Researcher: The target is a thioredoxin family protein from Gemmatimonadota: MQDRYQSAPTLREMIAGAQTNPALWASIRERATVSDDAVRRVEQLGGHWHLLVISADWCIDSMSLVPYLDALAERAGNLDLRIVDRDQNLDLMDAHLSPTGKRAIPVVVVYDEQFEDRGMWGSRPKALQDFIDGEGKTLPKDELMKAKRRWYSTDKGRSTVEEVIALLERVAAETPAHS

The starting nanobody, numbered sequentially along its chain, is: DVQLVESGGGLVQAGGSLRVSCAASGRTSSIHLMGWFRQAPGKEREFVAAIDVFFGDTYYADSVKGRFTISRDSAKNTVYLQMNSLKPEDTAVYYCAAATFIDYDLIEKESGYDYWGQGTQVTVSS

In silico complex, binder last:
Amino acid sequence: MQDRYQSAPTLREMIAGAQTNPALWASIRERATVSDDAVRRVEQLGGHWHLLVISADWCIDSMSLVPYLDALAERAGNLDLRIVDRDQNLDLMDAHLSPTGKRAIPVVVVYDEQFEDRGMWGSRPKALQDFIDGEGKTLPKDELMKAKRRWYSTDKGRSTVEEVIALLERVAAETPAHS
Amino acid sequence: DVQLVESGGGLVQAGGSLRVSCAASGRTSSIHLMGWFRQAPGKEREFVAAIDVFFGDTYYADSVKGRFTISRDSAKNTVYLQMNSLKPEDTAVYYCAAATFIDYDLIEKESGYDYWGQGTQVTVSS
Repeated sequence: MQDRYQSAPTLREMIAGAQTNPALWASIRERATVSDDAVRRVEQLGGHWHLLVISADWCIDSMSLVPYLDALAERAGNLDLRIVDRDQNLDLMDAHLSPTGKRAIPVVVVYDEQFEDRGMWGSRPKALQDFIDGEGKTLPKDELMKAKRRWYSTDKGRSTVEEVIALLERVAAETPAHS
Repeated sequence: DVQLVESGGGLVQAGGSLRVSCAASGRTSSIHLMGWFRQAPGKEREFVAAIDVFFGDTYYADSVKGRFTISRDSAKNTVYLQMNSLKPEDTAVYYCAAATFIDYDLIEKESGYDYWGQGTQVTVSS
């Protein structure tokens, strides 16, 4: 896993080669910020953590949330992030299926310093997913997509960053599973 | 830099139709949002319509919904405002605007836009 992770592109490298909306990805990343408290929480965990994002350049959810996770990783001294294409990495995707058995993206896989798989997050913050599964089911597709983009714009990555940090805090408190 | 040039304004009778156009030039690849504002004499400039150039989402002021249609020709970097069922209160200078970033809370606000055209006059006679 280590060699594969270290060979995977950074977000900057992915954006440079993106076929879908590279200017939009770059603009969102450039404007993405994270709080000092978020950075402090990650640094207080100790150790070193690796985030592998499984996604695609056309994925709206990924475009809206991954830039904030990259901003977190850039500022926290013990966190890094790499991103791979789902369709070119189906083995990784099929190891991290949604609870309903689907190839849902994005997925954020957490590896510890020994590159052991410690857990995963995705594909959306809980509050957004609850909206989609409730009120969102009654919306025409174009109205749902507008509502999702507005939700992400208002959230400004806060829910994503919080939920991923919460996952990191949980897995950092656990003994690695290999007994 | 982005430059915006409006065209197609003129005089039209109430109930009539008119299409105004906005051609963008310069660093157009960075444009995310294009829209129209209008300013009647003695009033503040107000939002009319906007289009997200990546996803095609459209936004309309309540006063123009169902009468006006915003559209885009990506090959020409041109945005159109088709205005139907025109009323005397639609008389204004219509300004094209563009932004390199969408703040979804500011789509209907002047502060949400980075570039502005010189405007084109639309006059609706009663």

All structures and binding effects here are computed predictions, not measurements.

In the binder's CDR3, F101 rests against target R31. Is my colleague right that F101Y binds more poorly than the starting design?

Modeller: No, predicted binding is comparable. Tyrosine keeps the R31 contact and adds a hydrogen bond to target K156, which may gain little over bonding to water. The parent sequence stays.

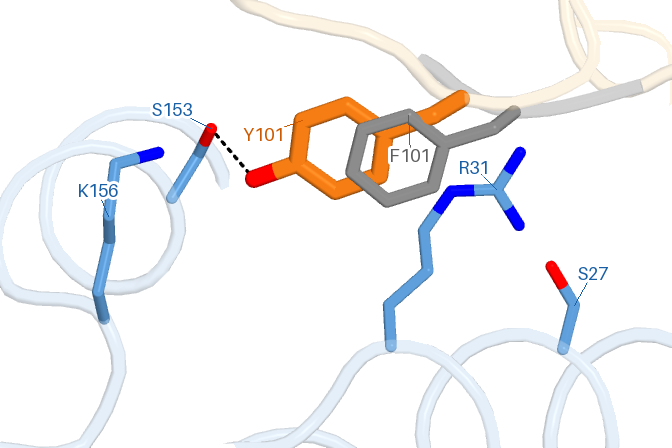
F101Y near target S27, R31, S153 and K156, with the old side chain gray, the new one orange and target residues blue. These views use one predicted model apiece and draw its polar contacts as dashes; the text counts only contacts that most of the models share.

Researcher: D57 in CDR2 touches target K146 and forms a salt bridge with R149. What does D57Y do?

Modeller: Predicted binding barely changes, so we keep aspartate. Tyrosine lies against target D142, M145 and K146, while binder F55 reaches target M63 and binder Y104 hydrogen-bonds to R149. These gains may offset the lost salt bridge.

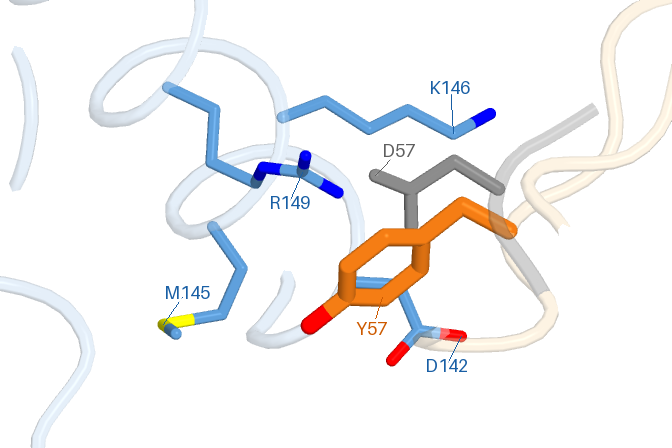
D57Y near target D142, M145, K146 and R149.

Researcher: Binder T58 makes a backbone hydrogen bond with target K146, and I102 only grazes target S153. Would T58D+I102F hurt the grip?

Modeller: No, it is predicted to improve it, and this becomes the parent sequence. D58 keeps the backbone bond and adds a salt bridge to K146, while F102 packs against S153. Binder D103 also pairs with target K156, although binder Y104 loses some contacts. Either change, or both, could be responsible.

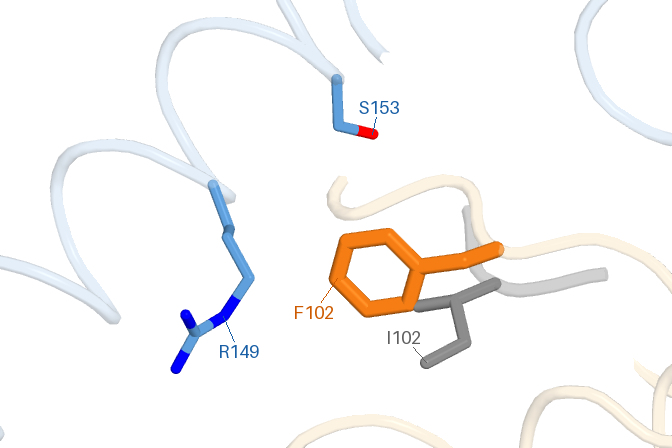
I102F near target R149 and S153.

Researcher: F54 in CDR2 sits against target L24. Does F54I lose or gain affinity?

Modeller: It gains predicted affinity and is carried forward. Isoleucine touches the same leucine, so the contacts don't explain the gain, though a branched aliphatic side chain may fit this helix better than a flat ring.

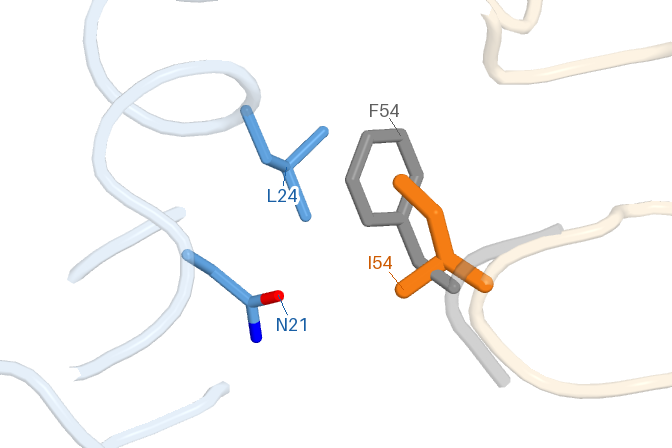
F54I near target N21 and L24.

Researcher: Binder F55 contacts target L24, I60 and R149, and binder Y59 leans on target K146. If F55D+Y59H were built, would it beat the parent sequence?

Modeller: Probably not; it is predicted to fall far short, with no reliable binding arrangement. Putting a charge against leucine and isoleucine is plausibly costly, but the histidine could share the blame.

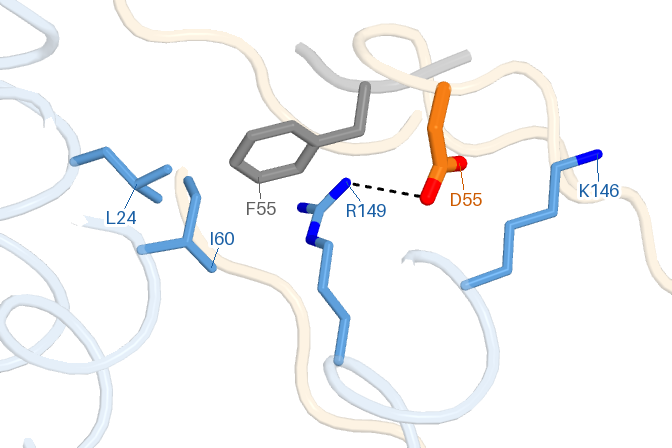
F55D near target L24, I60, K146 and R149.

Researcher: K109 in CDR3 has no consistent contact with the target. Is K109G a poorer binder, as my colleague suspects?

Modeller: No, it is predicted to bind more strongly and becomes the parent sequence. Glycine makes no steady contact either, but the salt bridge from binder D58 to target K146, which comes and goes between models, reappears. The effect is presumably indirect, perhaps through loop shape or less positive charge facing a basic surface.

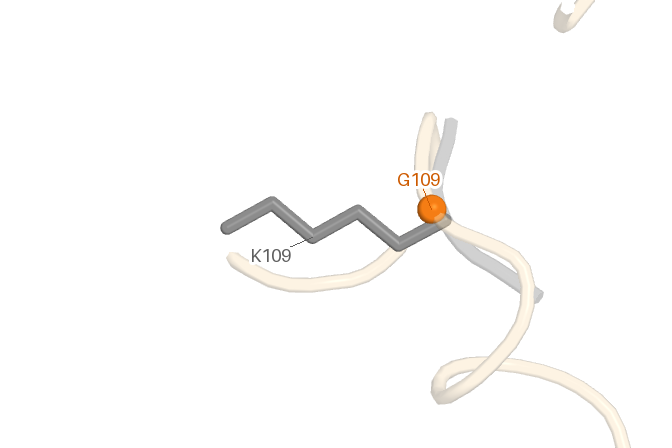
K109G, with no target residue close enough to be drawn.

Researcher: Binder Y59 lies against target K146, while Y104 rests on target R150 and makes a backbone hydrogen bond with S153. What follows from Y59L+Y104L?

Modeller: Predicted binding becomes much weaker, so both tyrosines stay. The binder sits differently, L59 has no lasting contact, and L104 keeps only the backbone bond. Rings may cover the long lysine and arginine side chains better, but this mutant cannot separate the two losses.

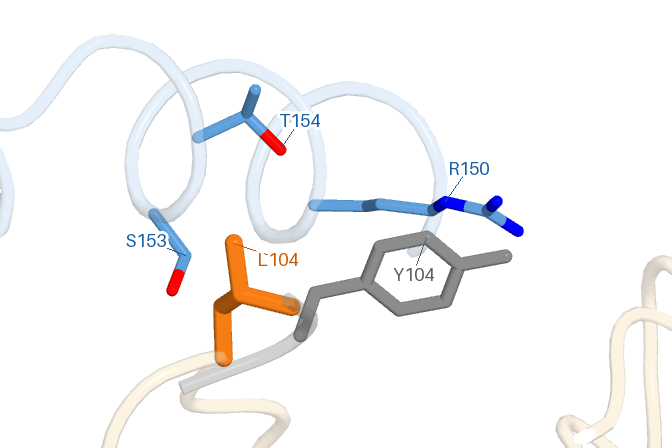
Y104L near target R150, S153 and T154.

Researcher: Binder D57 still touches target K146 and pairs with R149. Would D57E hurt?

Modeller: Yes, predicted binding weakens greatly. Glutamate keeps both contacts, but neighbouring binder D58 loses its backbone bond and salt bridge to K146. Since the larger tyrosine was tolerated earlier, size alone is an unlikely cause; maintaining the R149 pairing with a longer side chain may displace the loop.

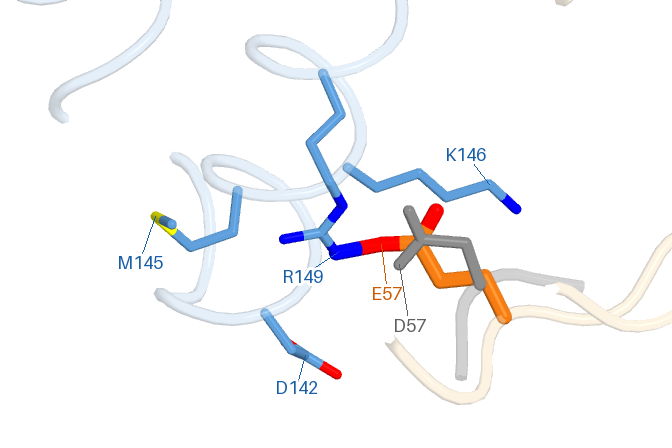
D57E near target D142, M145, K146 and R149.

Researcher: Binder Y104 has its ring on target R150 and a backbone bond with S153. Does Y104F lose or gain affinity?

Modeller: Neither, by prediction, and the parent sequence stays. Phenylalanine preserves both contacts, suggesting that the hydroxyl contributes little.

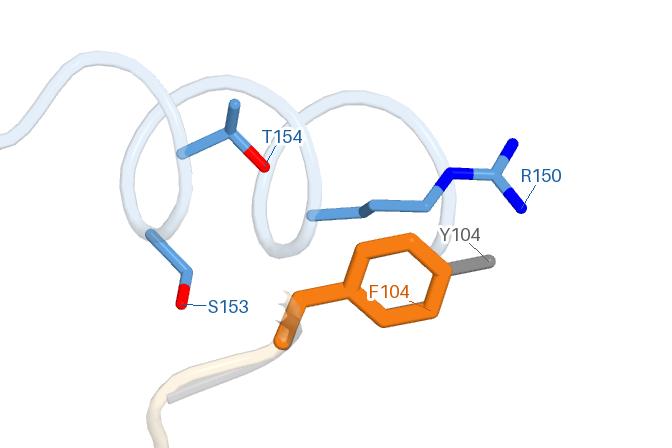
Y104F near target R150, S153 and T154.

Researcher: Binder I54 contacts target L24, and Y104 contacts target R150 and S153. Would I54K+Y104F beat the parent sequence?

Modeller: Probably not; it is predicted to be far weaker, and its placement on the target is uncertain. Y104F alone is neutral, which points to the lysine, a charged residue poorly suited to packing against leucine.

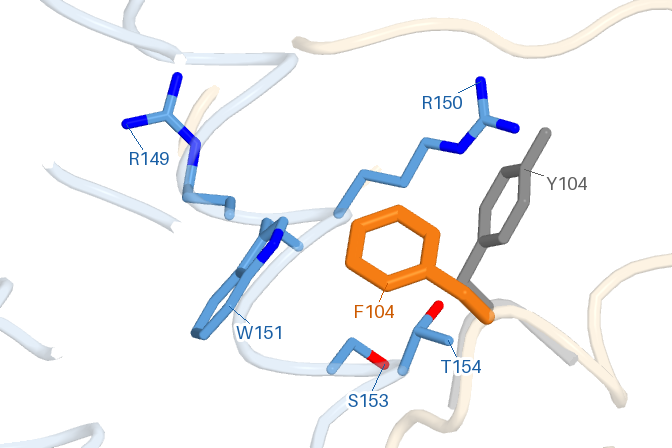
Y104F, with the mutant laid onto the earlier design's pose, near target R149, R150, W151, S153 and T154.

Researcher: H32 in CDR1 touches target L24, and binder Y59 touches target K146. My colleague expects H32Y+Y59I to bind more poorly. Is that so?

Modeller: Yes, much more poorly in the predictions. Y32 packs against target A23 and hydrogen-bonds to its backbone, while I59 only brushes K146 and R150. Binder Y104 gains contacts, but binder T100 loses its backbone bond with target S27, and F102 lets go of S153. Either change might unsettle CDR3.

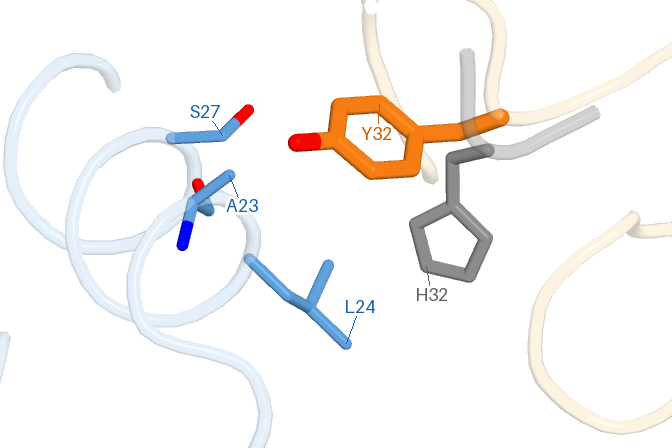
H32Y near target A23, L24 and S27.

Researcher: With binder I54 on target L24 and Y104 on target R150 and S153, what is the effect of I54V+Y104F?

Modeller: Predicted binding becomes weaker, so the parent sequence stands. Both positions keep their partners. Given that Y104F is neutral alone, valine is the likely cause: one carbon smaller, it may fill the space beside L24 less well.

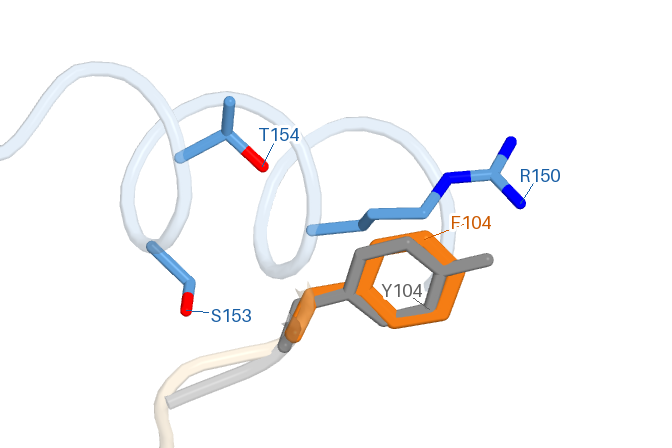
Y104F near target R150, S153 and T154.

Researcher: Binder F101 lies against target R31. Would F101W hurt the grip?

Modeller: Yes, it is expected to weaken it greatly. Tryptophan still contacts R31, so the contacts offer no explanation. With tyrosine tolerated earlier, the double ring may simply be too bulky.

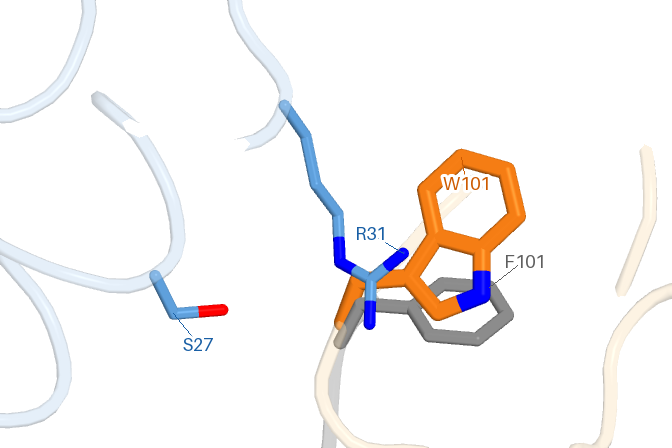
F101W near target S27 and R31.

Researcher: Does Y104V, replacing the binder ring that covers target R150 next to the S153 backbone bond, lose or gain affinity?

Modeller: It loses a great deal of predicted affinity. Valine keeps that bond and touches S153 but leaves R150. Binder D58 also loses its salt bridge, and F102 its backbone bond. Alongside the tolerated phenylalanine, this suggests that the ring is what matters.

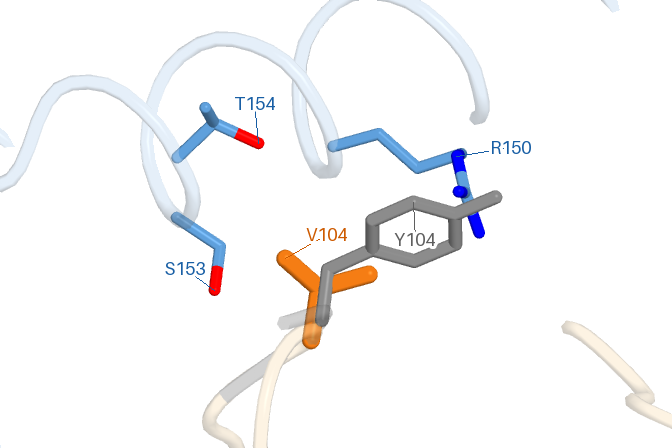
Y104V near target R150, S153 and T154.

Researcher: Binder F102 packs against target S153 and shares a backbone hydrogen bond with it. Would reverting it, F102I, beat the parent sequence?

Modeller: Probably not; predicted binding falls sharply. Isoleucine scarcely reaches S153. Binder Y104 regains contacts, but binder D58, T100 and D105 lose polar links to target K146, S27 and K156, respectively. F102 seems to steady the wider interface, and probably contributed to the T58D+I102F gain.

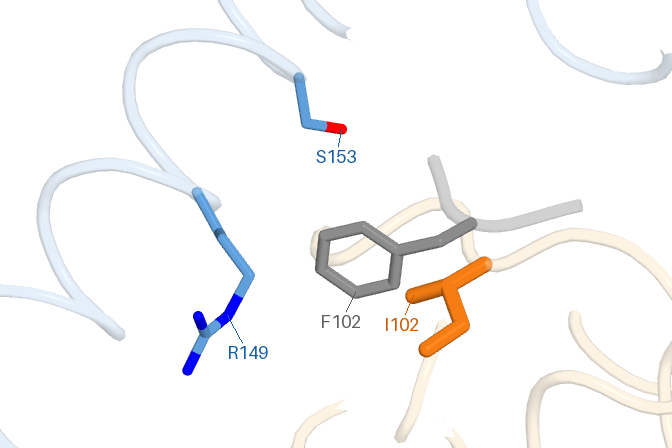
F102I near target R149 and S153.

Researcher: Binder Y59 rests on target K146. Is my colleague right that Y59W binds more poorly?

Modeller: Yes, predicted binding is far weaker. Tryptophan still touches K146, but binder F102 loses both its contacts with target S153. The larger ring may shift how the binder sits. Every mutant replacing Y59 fares badly, though only this one isolates the position.

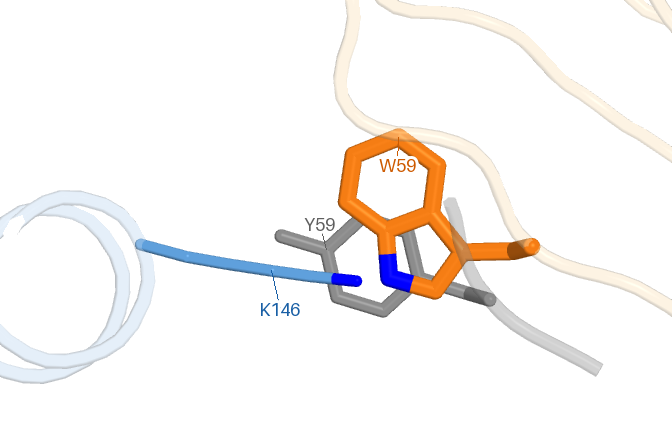
Y59W near target K146.

Researcher: Which design is best overall?

Modeller: The one carrying F54I+T58D+I102F+K109G. It is predicted to bind far better than the start, with moderate confidence in the modelled interface: DVQLVESGGGLVQAGGSLRVSCAASGRTSSIHLMGWFRQAPGKEREFVAAIDVIFGDDYYADSVKGRFTISRDSAKNTVYLQMNSLKPEDTAVYYCAAATFFDYDLIEGESGYDYWGQGTQVTVSS

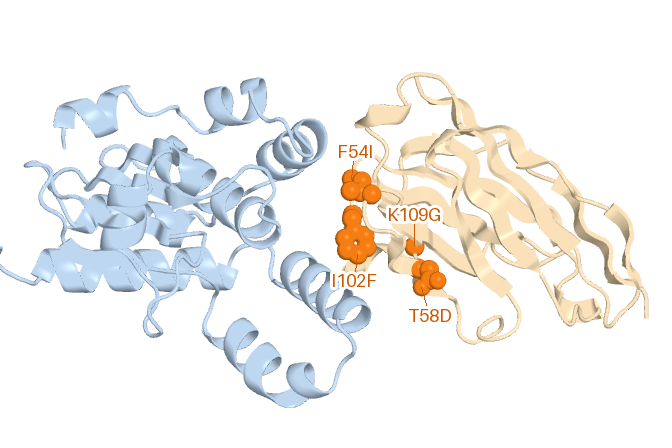
The whole final complex, with the target pale blue, the binder pale orange and side chains that differ from the start as orange spheres.

Researcher: What does this target want from a binder?

Modeller: The predictions favor nonpolar packing around target L24 and I60, with isoleucine at binder position 54, F55 beside it and H32 touching L24. Along the target's basic helix, they favor aromatic binder residues: Y59 on K146, F102 on S153, and tyrosine or phenylalanine at 104 on R150. Target R31 suits either of those single rings at binder 101.

Binder aspartates supply the complementary charge, with D57 pairing with target R149, D58 with K146, and D103 and D105 with K156, although tyrosine is tolerated at 57. Away from direct contact, glycine is favored over lysine at binder 109.

The predictions disfavor charged residues facing L24, valine at binder 54, glutamate at 57, tryptophan at 59 or 101, and aliphatic replacements for the rings at 102 and 104.